# Editing a nanobody against an Acinetobacter CinA family protein

The target is a CinA family protein from Acinetobacter, possibly a single domain of it, and the binder is a nanobody. All structures and binding outcomes here are computed, not measured.

Target sequence: MFNKCCELLAKEKIKIAFFESASAGYLAYRFSLSPYSGDILIGSLVSYDLRVKENTLHISEELIEKYTAESMQVTVEMINKGKELLHADGFVAPVSYTHLRAHETD

Starting nanobody: EVQLVESGGGTVQPGGSLRLSCEVSGTGFRILSMGWDRQAPGKQRELVATIYSDGSIKYADSVKGRFAISRDKDKNTVYLEMNNLKPEDTAVYYCDVIRYYDREKVIKFSWGQGTQVTVSS

Here is the predicted structure of the unmutated complex.
């Protein structure tokens, strides 16, 4: 339950940030709709274009070539590099935006 | 749910050694990486070392050659062997874990509560 999750985070004083790519900020937007968002949401980094991953997050071209930009391996590195930029208690990154979007169109 | 339990912190003299450990428990996820961060008083938390599920390892430049990260393949436990400790290594050391939840299709990162390491003469 989305609102219950946000309430629990606020109660525990846990602040979160998102690292998104193809989801283009969808998770941060969804969390921002919560009445608890001011207590829990630090921010989001949307590394949509490859240049953000390479030039801003300093993710190696070798890693991206080996696994692709949307892979779990690149996503893990996005978190490890990006957590130096966003100071939160925890971080969340989606693996597949297409799956999330498909469930919206009921 | 995930639980991270750090241990092994303490006070040592410069040049001394400590071994930190962190046990990760819980169900419903697959671990993608484990690591250690540290935060000295008045400073930002910084990455110290990471071990990835494929066995590859990365270190911060400030600890290369002095610290060694390893994991127990049979447990979700990560270790940090800290040698030739210096006063600037004084910090709270946090275990970190990156894990994948297949049901939700999300990756989550969190730290443990931390263990104090003090290097003083």
């Amino acid at each position: 339950m989305f609102n219950k999750c946000c309430e629990l985070l606020a109660k525990e004083k846990i602040k979160i940030a998102f690292f998104e790519s193809a989801s283009a900020g969808y998770l941060a937007y969804r969390f921002s709709l919560s009445p608890y968002s001011g207590d829990i949401l630090i921010g989001s980094l949307v590394s949509y274009d490859l240049r953000v991953k390479e030039n801003t997050l300093h993710i190696s071209e070798e890693l991206i070539e080996k696994y692709t930009a949307e892979s779990m391996q690149v996503t893990v590195e996005m978190i490890n590099k990006g957590k130096e930029l966003l100071h939160a208690d925890g971080f969340v990154a989606p693996v597949s935006y297409t799956h999330l979007r498909a469930h919206e169109t009921d | 749910e995930v639980q991270l339990v750090e241990s092994g912190g303490g006070t040592v003299q410069p040049g001394g050694s400590l071994r930190l450990s962190c046990e990760v428990s819980g169900t419903g996820f697959r671990i993608l990486s484990m690591g250690w961060d540290r935060q000295a008083p008045g400073k930002q938390r910084e990455l110290v070392a990471t071990i990835y599920s494929d066995g590859s390892i990365k270190y911060a430049d400030s600890v290369k050659g002095r610290f060694a990260i390893s994991r127990d393949k049979d447990k979700n436990t990560v270790y940090l062997e800290m040698n030739n400790l210096k006063p600037e290594d004084t910090a709270v050391y946090y275990c970190d874990v990156i894990r994948y939840y297949d049901r939700e299709k999300v990756i989550k990162f969190s730290w443990g509560q931390g263990t104090q390491v003090t290097v003083s003469s």

Numbering is sequential along each chain, without an antibody scheme.

The nanobody's CDR3 loop lies alongside a target strand, with Phe109, Ile107 and Lys105 forming backbone hydrogen bonds to target Phe91, Ala93 and Val95. Binder Leu32, Tyr52, Ile98 and Tyr100 cover a neighboring helix around target Met72, Val76 and Ile79. Salt bridges join binder Asp37 to target Lys83 and binder Lys58 to target Glu77. This design is the first incumbent, the best so far, on which edits are made.

## 1. Tyr100→Trp

When Tyr100→Trp is introduced, predicted binding declines sharply. The tyrosine rests against target Met72 and Val95, but with tryptophan the complex cannot be placed reliably. The larger ring may not fit there.

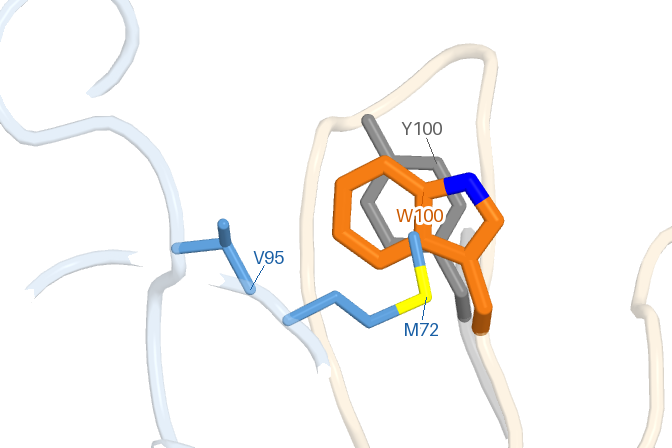
Tyr100→Trp near target Met72 and Val95, with the old side chain gray, the new one orange and target residues blue. In every panel, a dashed line is a polar contact in that particular model; the text follows the consensus of the predictions, so the two can differ.

## 2. Asp54→Trp

Asp54→Trp is a predicted improvement and becomes the incumbent. In CDR2, the aspartate only grazes target Tyr67, whereas tryptophan lies against target Gln73 and Val76. A broad ring plausibly buries helix surface that a short, charged side chain leaves exposed.

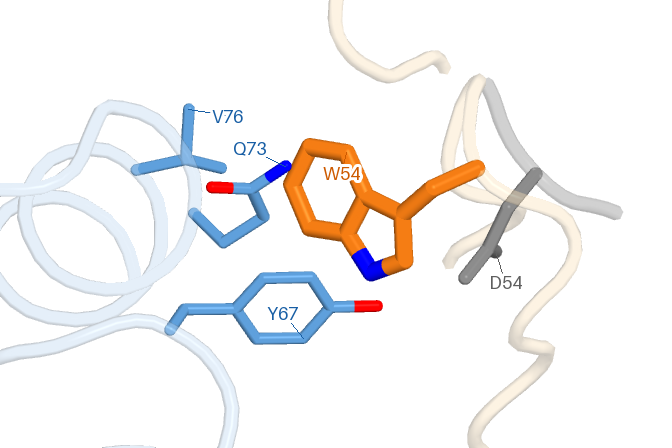
Asp54→Trp with target Tyr67, Gln73 and Val76.

## 3. Trp54→Asp + Phe109→Gln

Our model suggests that Trp54→Asp + Phe109→Gln leaves recognition about the same, so the incumbent stays. Position 54 loses its helix contacts. Gln109 keeps the backbone bond and its contacts with target Ile79 and Phe91, but releases target Lys83. That lysine now meets binder Asp96 and Trp111, which may compensate.

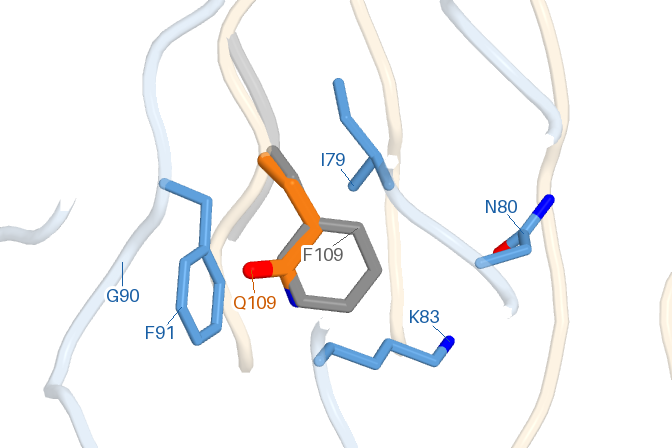
Phe109→Gln with target Ile79, Lys83 and Phe91.

## 4. Thr50→Ile + Ile98→Tyr

With Thr50→Ile + Ile98→Tyr, predicted binding is flat, and neither edit is kept. Position 50 remains marginal to target Asn80. Tyr98 preserves contact with target Val76 and Ile79 and adds hydrogen bonds to Asn80. Losses may cancel this gain: binder Leu32 leaves target Val76, and binder Tyr52 loses its bond to target Glu77.

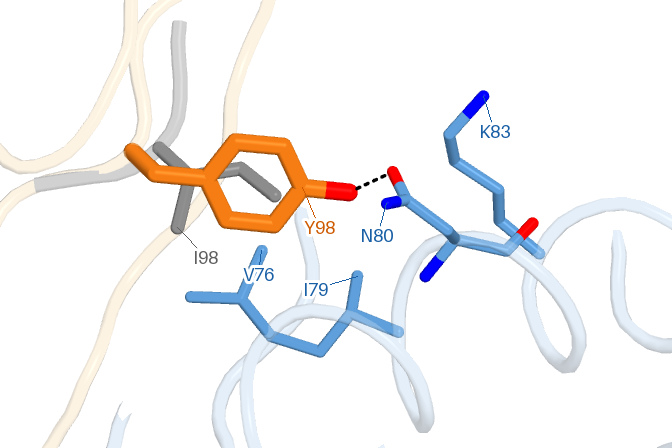
Ile98→Tyr with target Val76, Ile79 and Asn80.

## 5. Tyr52→Gln + Ile107→Phe

Tyr52→Gln + Ile107→Phe appears in the model to impair binding and is dropped. Gln52 gives up the tyrosine's packing on target Val76 and its bond to Glu77. Phe107 touches more of the target, adding Met72, but neighboring binder Val106 loses target Val92. Either edit could be responsible.

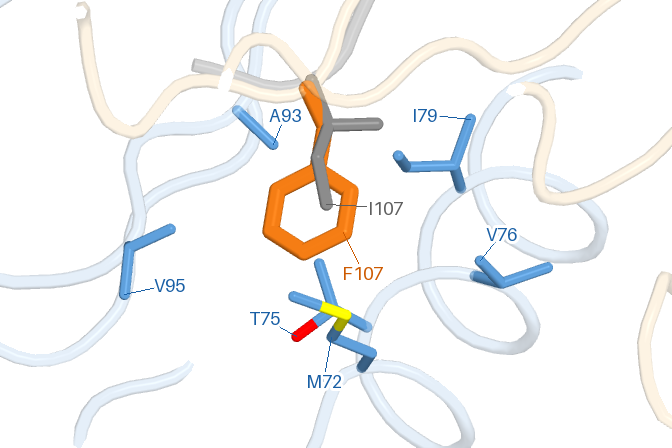
Ile107→Phe with target Met72, Thr75, Ile79 and Val95.

## 6. Ile98→Gly + Tyr100→Thr

By the model's reckoning, the Ile98→Gly + Tyr100→Thr variant is a far weaker binder than the incumbent. No dependable pose emerges. Shrinking both residues probably uncovers the nonpolar patch formed by target Met72, Val76, Ile79 and Val95, and glycine may also loosen CDR3.

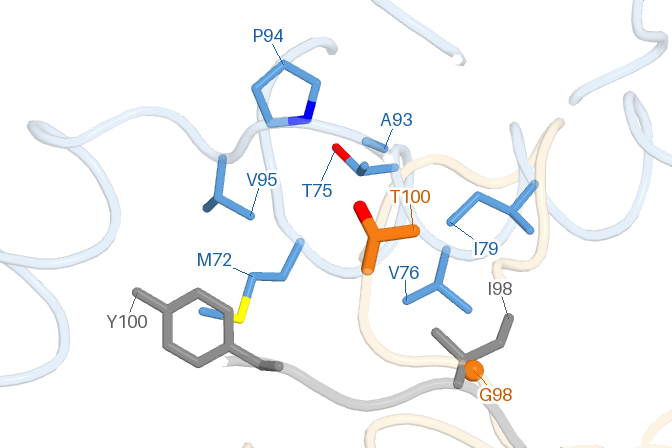
Ile98→Gly + Tyr100→Thr laid onto the incumbent's pose, near target Met72, Val76, Ile79 and Val95.

## 7. Tyr100→Leu + Phe109→Leu

When Tyr100→Leu + Phe109→Leu is introduced, predicted binding holds steady and the incumbent remains. Leucine at binder position 100 keeps target Met72 but no longer reaches target Val95 or Leu100. Leu109 retains the phenylalanine's contacts. Neither position seems to require an aromatic ring.

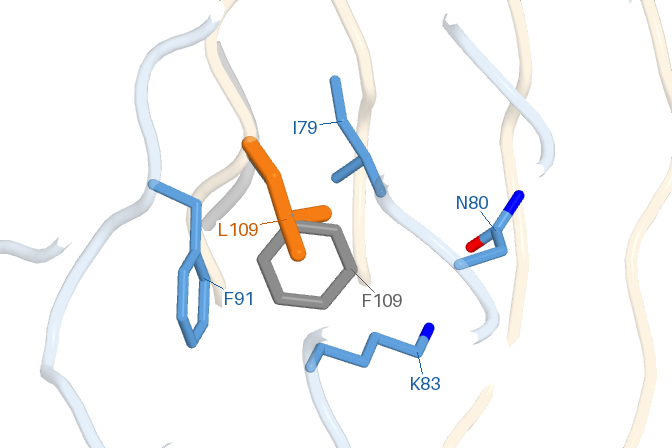
Phe109→Leu with target Ile79, Lys83 and Phe91.

## 8. Ser33→Gln + Ile98→Ser

Ser33→Gln + Ile98→Ser is a predicted step up, and both edits carry forward. In CDR1, Gln33 reaches target Val76, which the serine only brushes. Ser98 gives up most of the isoleucine's helix contact, while binder Ile107 gains target Val76. The neighbors may share this surface better, though the edits cannot be credited separately.

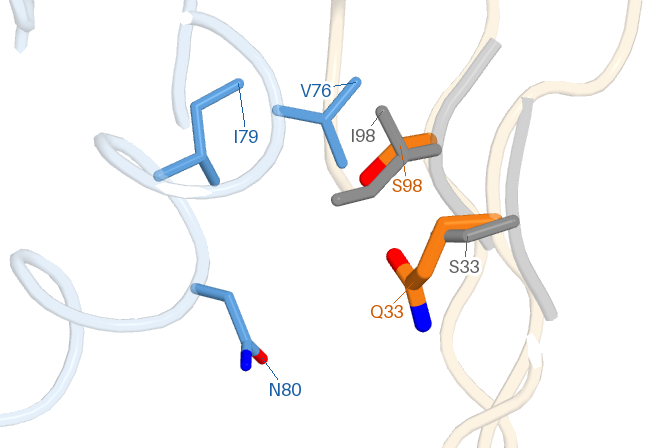
Ser33→Gln + Ile98→Ser with target Val76, Ile79 and Asn80.

## 9. Arg30→Phe + Tyr52→Arg

Our model suggests that Arg30→Phe + Tyr52→Arg severely hinders recognition, and the pair is discarded. Binder Arg30 is peripheral, while Tyr52 contacts target Val76 and hydrogen-bonds to Glu77 and Asn80. A long, charged arginine may sit poorly there, but without a trustworthy pose the cause is uncertain.

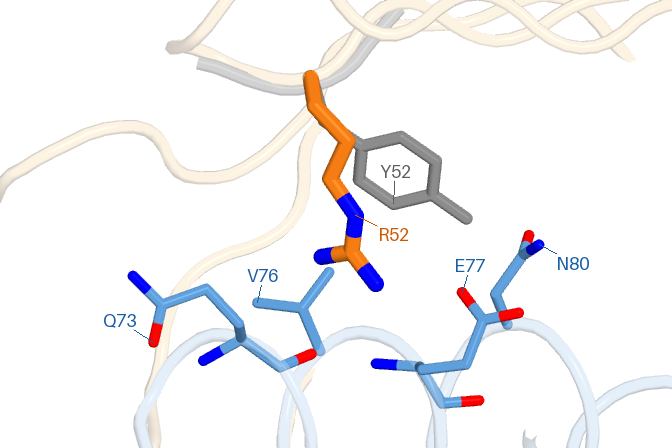
Tyr52→Arg laid onto the incumbent's pose, near target Val76, Glu77 and Asn80.

## 10. Leu32→Asn + Tyr100→Asn

With Leu32→Asn + Tyr100→Asn, predicted binding is far below the incumbent's, and no convincing complex forms. Both original residues cover target Met72, and Leu32 also covers target Val76. Small polar amides are probably poor partners for this greasy surface.

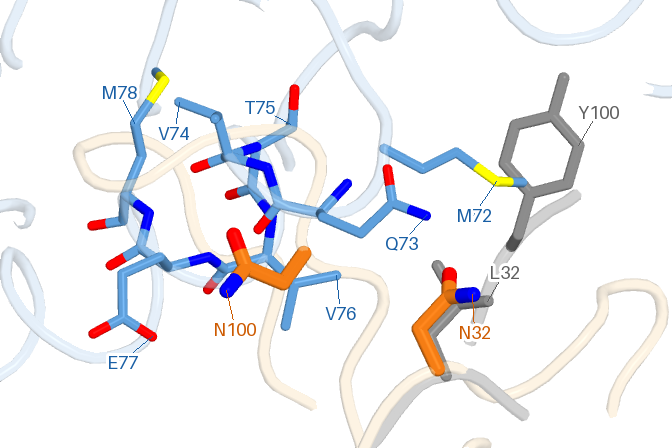
Leu32→Asn + Tyr100→Asn laid onto the incumbent's pose, near target Met72 and Val76.

## 11. Tyr52→Asn + Lys108→Met

Tyr52→Asn + Lys108→Met appears in the model to enhance binding and becomes the incumbent. Asn52 loses the tyrosine's contacts, and position 108 still only skims target Phe91 and Val92. Binder Gln33 takes over hydrogen bonding to target Asn80, perhaps given room by the smaller neighbor. The contacts explain little of this gain.

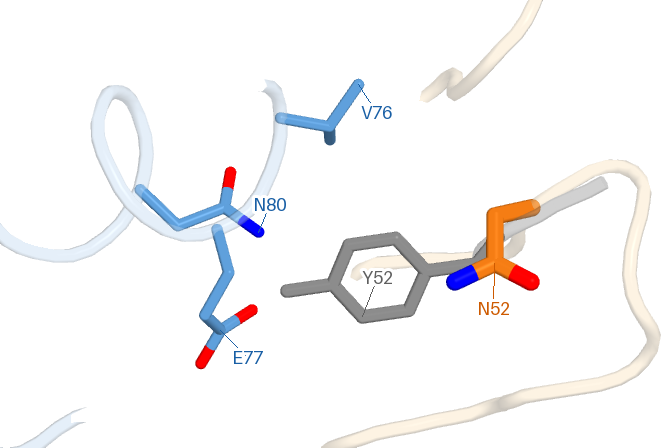
Tyr52→Asn with target Val76, Glu77 and Asn80.

## 12. Trp54→Phe + Lys105→Ile

By the model's reckoning, Trp54→Phe + Lys105→Ile binds far more weakly, so the incumbent stands. Trp54 spans target Tyr67, Gln73 and Val76, while Lys105 bonds to the backbone of target Val95 and leans on Tyr97. The variant has no reliable pose. The smaller ring may cover too little, or branched isoleucine may crowd the strand's end.

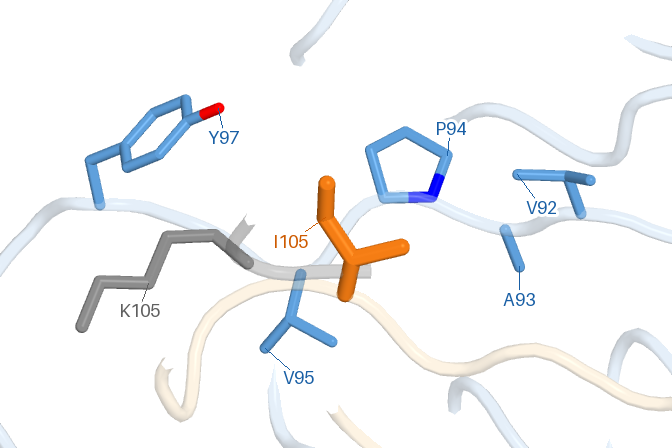
Lys105→Ile laid onto the incumbent's pose, near target Val95 and Tyr97.

## 13. Ile107→Val + Phe109→Ile

When Ile107→Val + Phe109→Ile is introduced, predicted binding falls steeply, and the pair is rejected. Both backbone bonds survive, but Val107 loses target Met72, Val76 and Val95, and Ile109 loses target Lys83. Strand pairing alone seems insufficient. Since designs 3 and 7 tolerate changes at 109, the shortened 107 is the likelier cause.

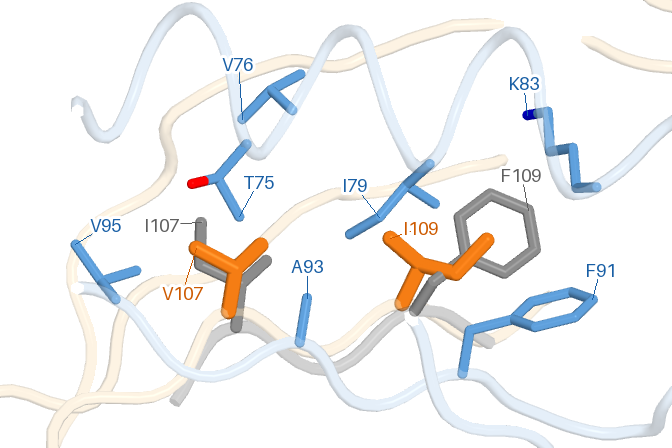
Ile107→Val + Phe109→Ile with target Val76, Ile79, Lys83 and Val95.

## 14. Ile107→Met + Phe109→Met

Ile107→Met + Phe109→Met is a predicted regression from the incumbent. Both methionines keep the original partners, although binder Val106 loses target Pro94. The contacts scarcely explain the decline, but flexible methionines may cost more to hold in place.

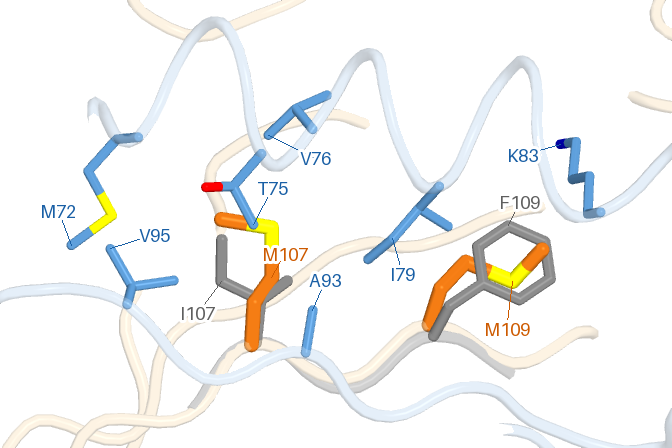
Ile107→Met + Phe109→Met with target Met72, Thr75, Ile79 and Lys83.

## 15. Glu104→Gln

Our model suggests that Glu104→Gln has little effect on recognition, and it is not retained. Contact with target Met1 disappears, as does that between binder Lys105 and target Tyr97. These peripheral contacts seem to contribute little.

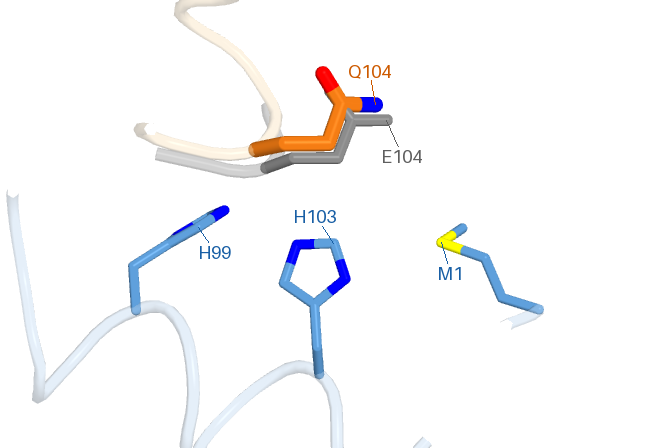
Glu104→Gln with target Met1, His99 and His103.

## 16. Arg30→Tyr + Lys105→Asn

With Arg30→Tyr + Lys105→Asn, predicted binding is level and the incumbent stays. Position 30 loses its faint contact with target Met72. Asn105 keeps the backbone bond to target Val95 and trades Tyr97 for packing and further hydrogen bonding at Val95. The lysine's charge appears dispensable.

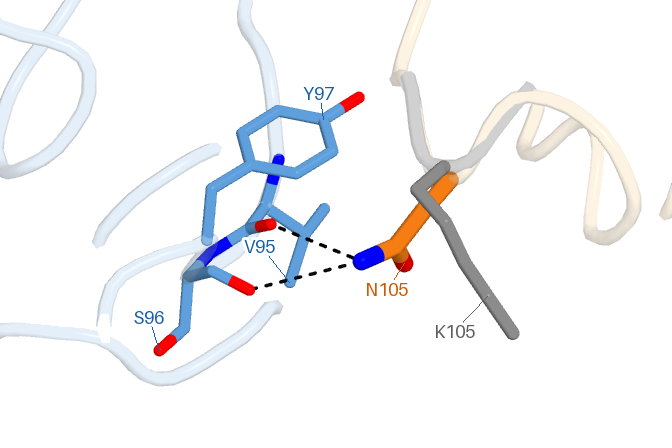
Arg30→Tyr + Lys105→Asn is represented by a close-up of Lys105→Asn with target Val95, Ser96 and Tyr97.

## The final design

Design 11 is the best overall, carrying Ser33→Gln + Tyr52→Asn + Asp54→Trp + Ile98→Ser + Lys108→Met. It is predicted to bind far better than the start, with a confidently modeled interface.

Final nanobody: EVQLVESGGGTVQPGGSLRLSCEVSGTGFRILQMGWDRQAPGKQRELVATINSWGSIKYADSVKGRFAISRDKDKNTVYLEMNNLKPEDTAVYYCDVSRYYDREKVIMFSWGQGTQVTVSS

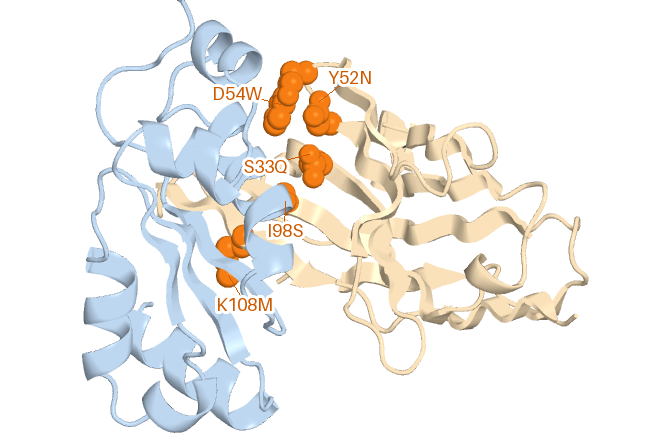
The final complex, with the target pale blue, the binder pale orange and side chains changed from the start as orange spheres.

## What this target wants

The predictions favor a CDR3 that pairs with the backbone of target Phe91, Ala93 and Val95 while nonpolar side chains cover target Met72, Val76 and Ile79. Isoleucine at binder 107 bridges strand and helix, and every design replacing it fares worse, though always with another edit. Binder 109 is more permissive, accepting leucine or glutamine in the combinations tried.

Along the helix, the predictions favor leucine at binder 32, tyrosine or leucine at 100, and tryptophan at 54, the only gain isolated by a single edit. Gln33 with a small Ser98 also does well, as does Asn52 with Met108. The salt bridges to target Glu77 and Lys83 persist, but their importance is untested.

The predictions argue against tryptophan at binder 100, shortening 107, and placing small polar residues over target Met72. Arg52 and the Phe54 and Ile105 pair also warrant caution, while binder 30 and 104 appear to offer little.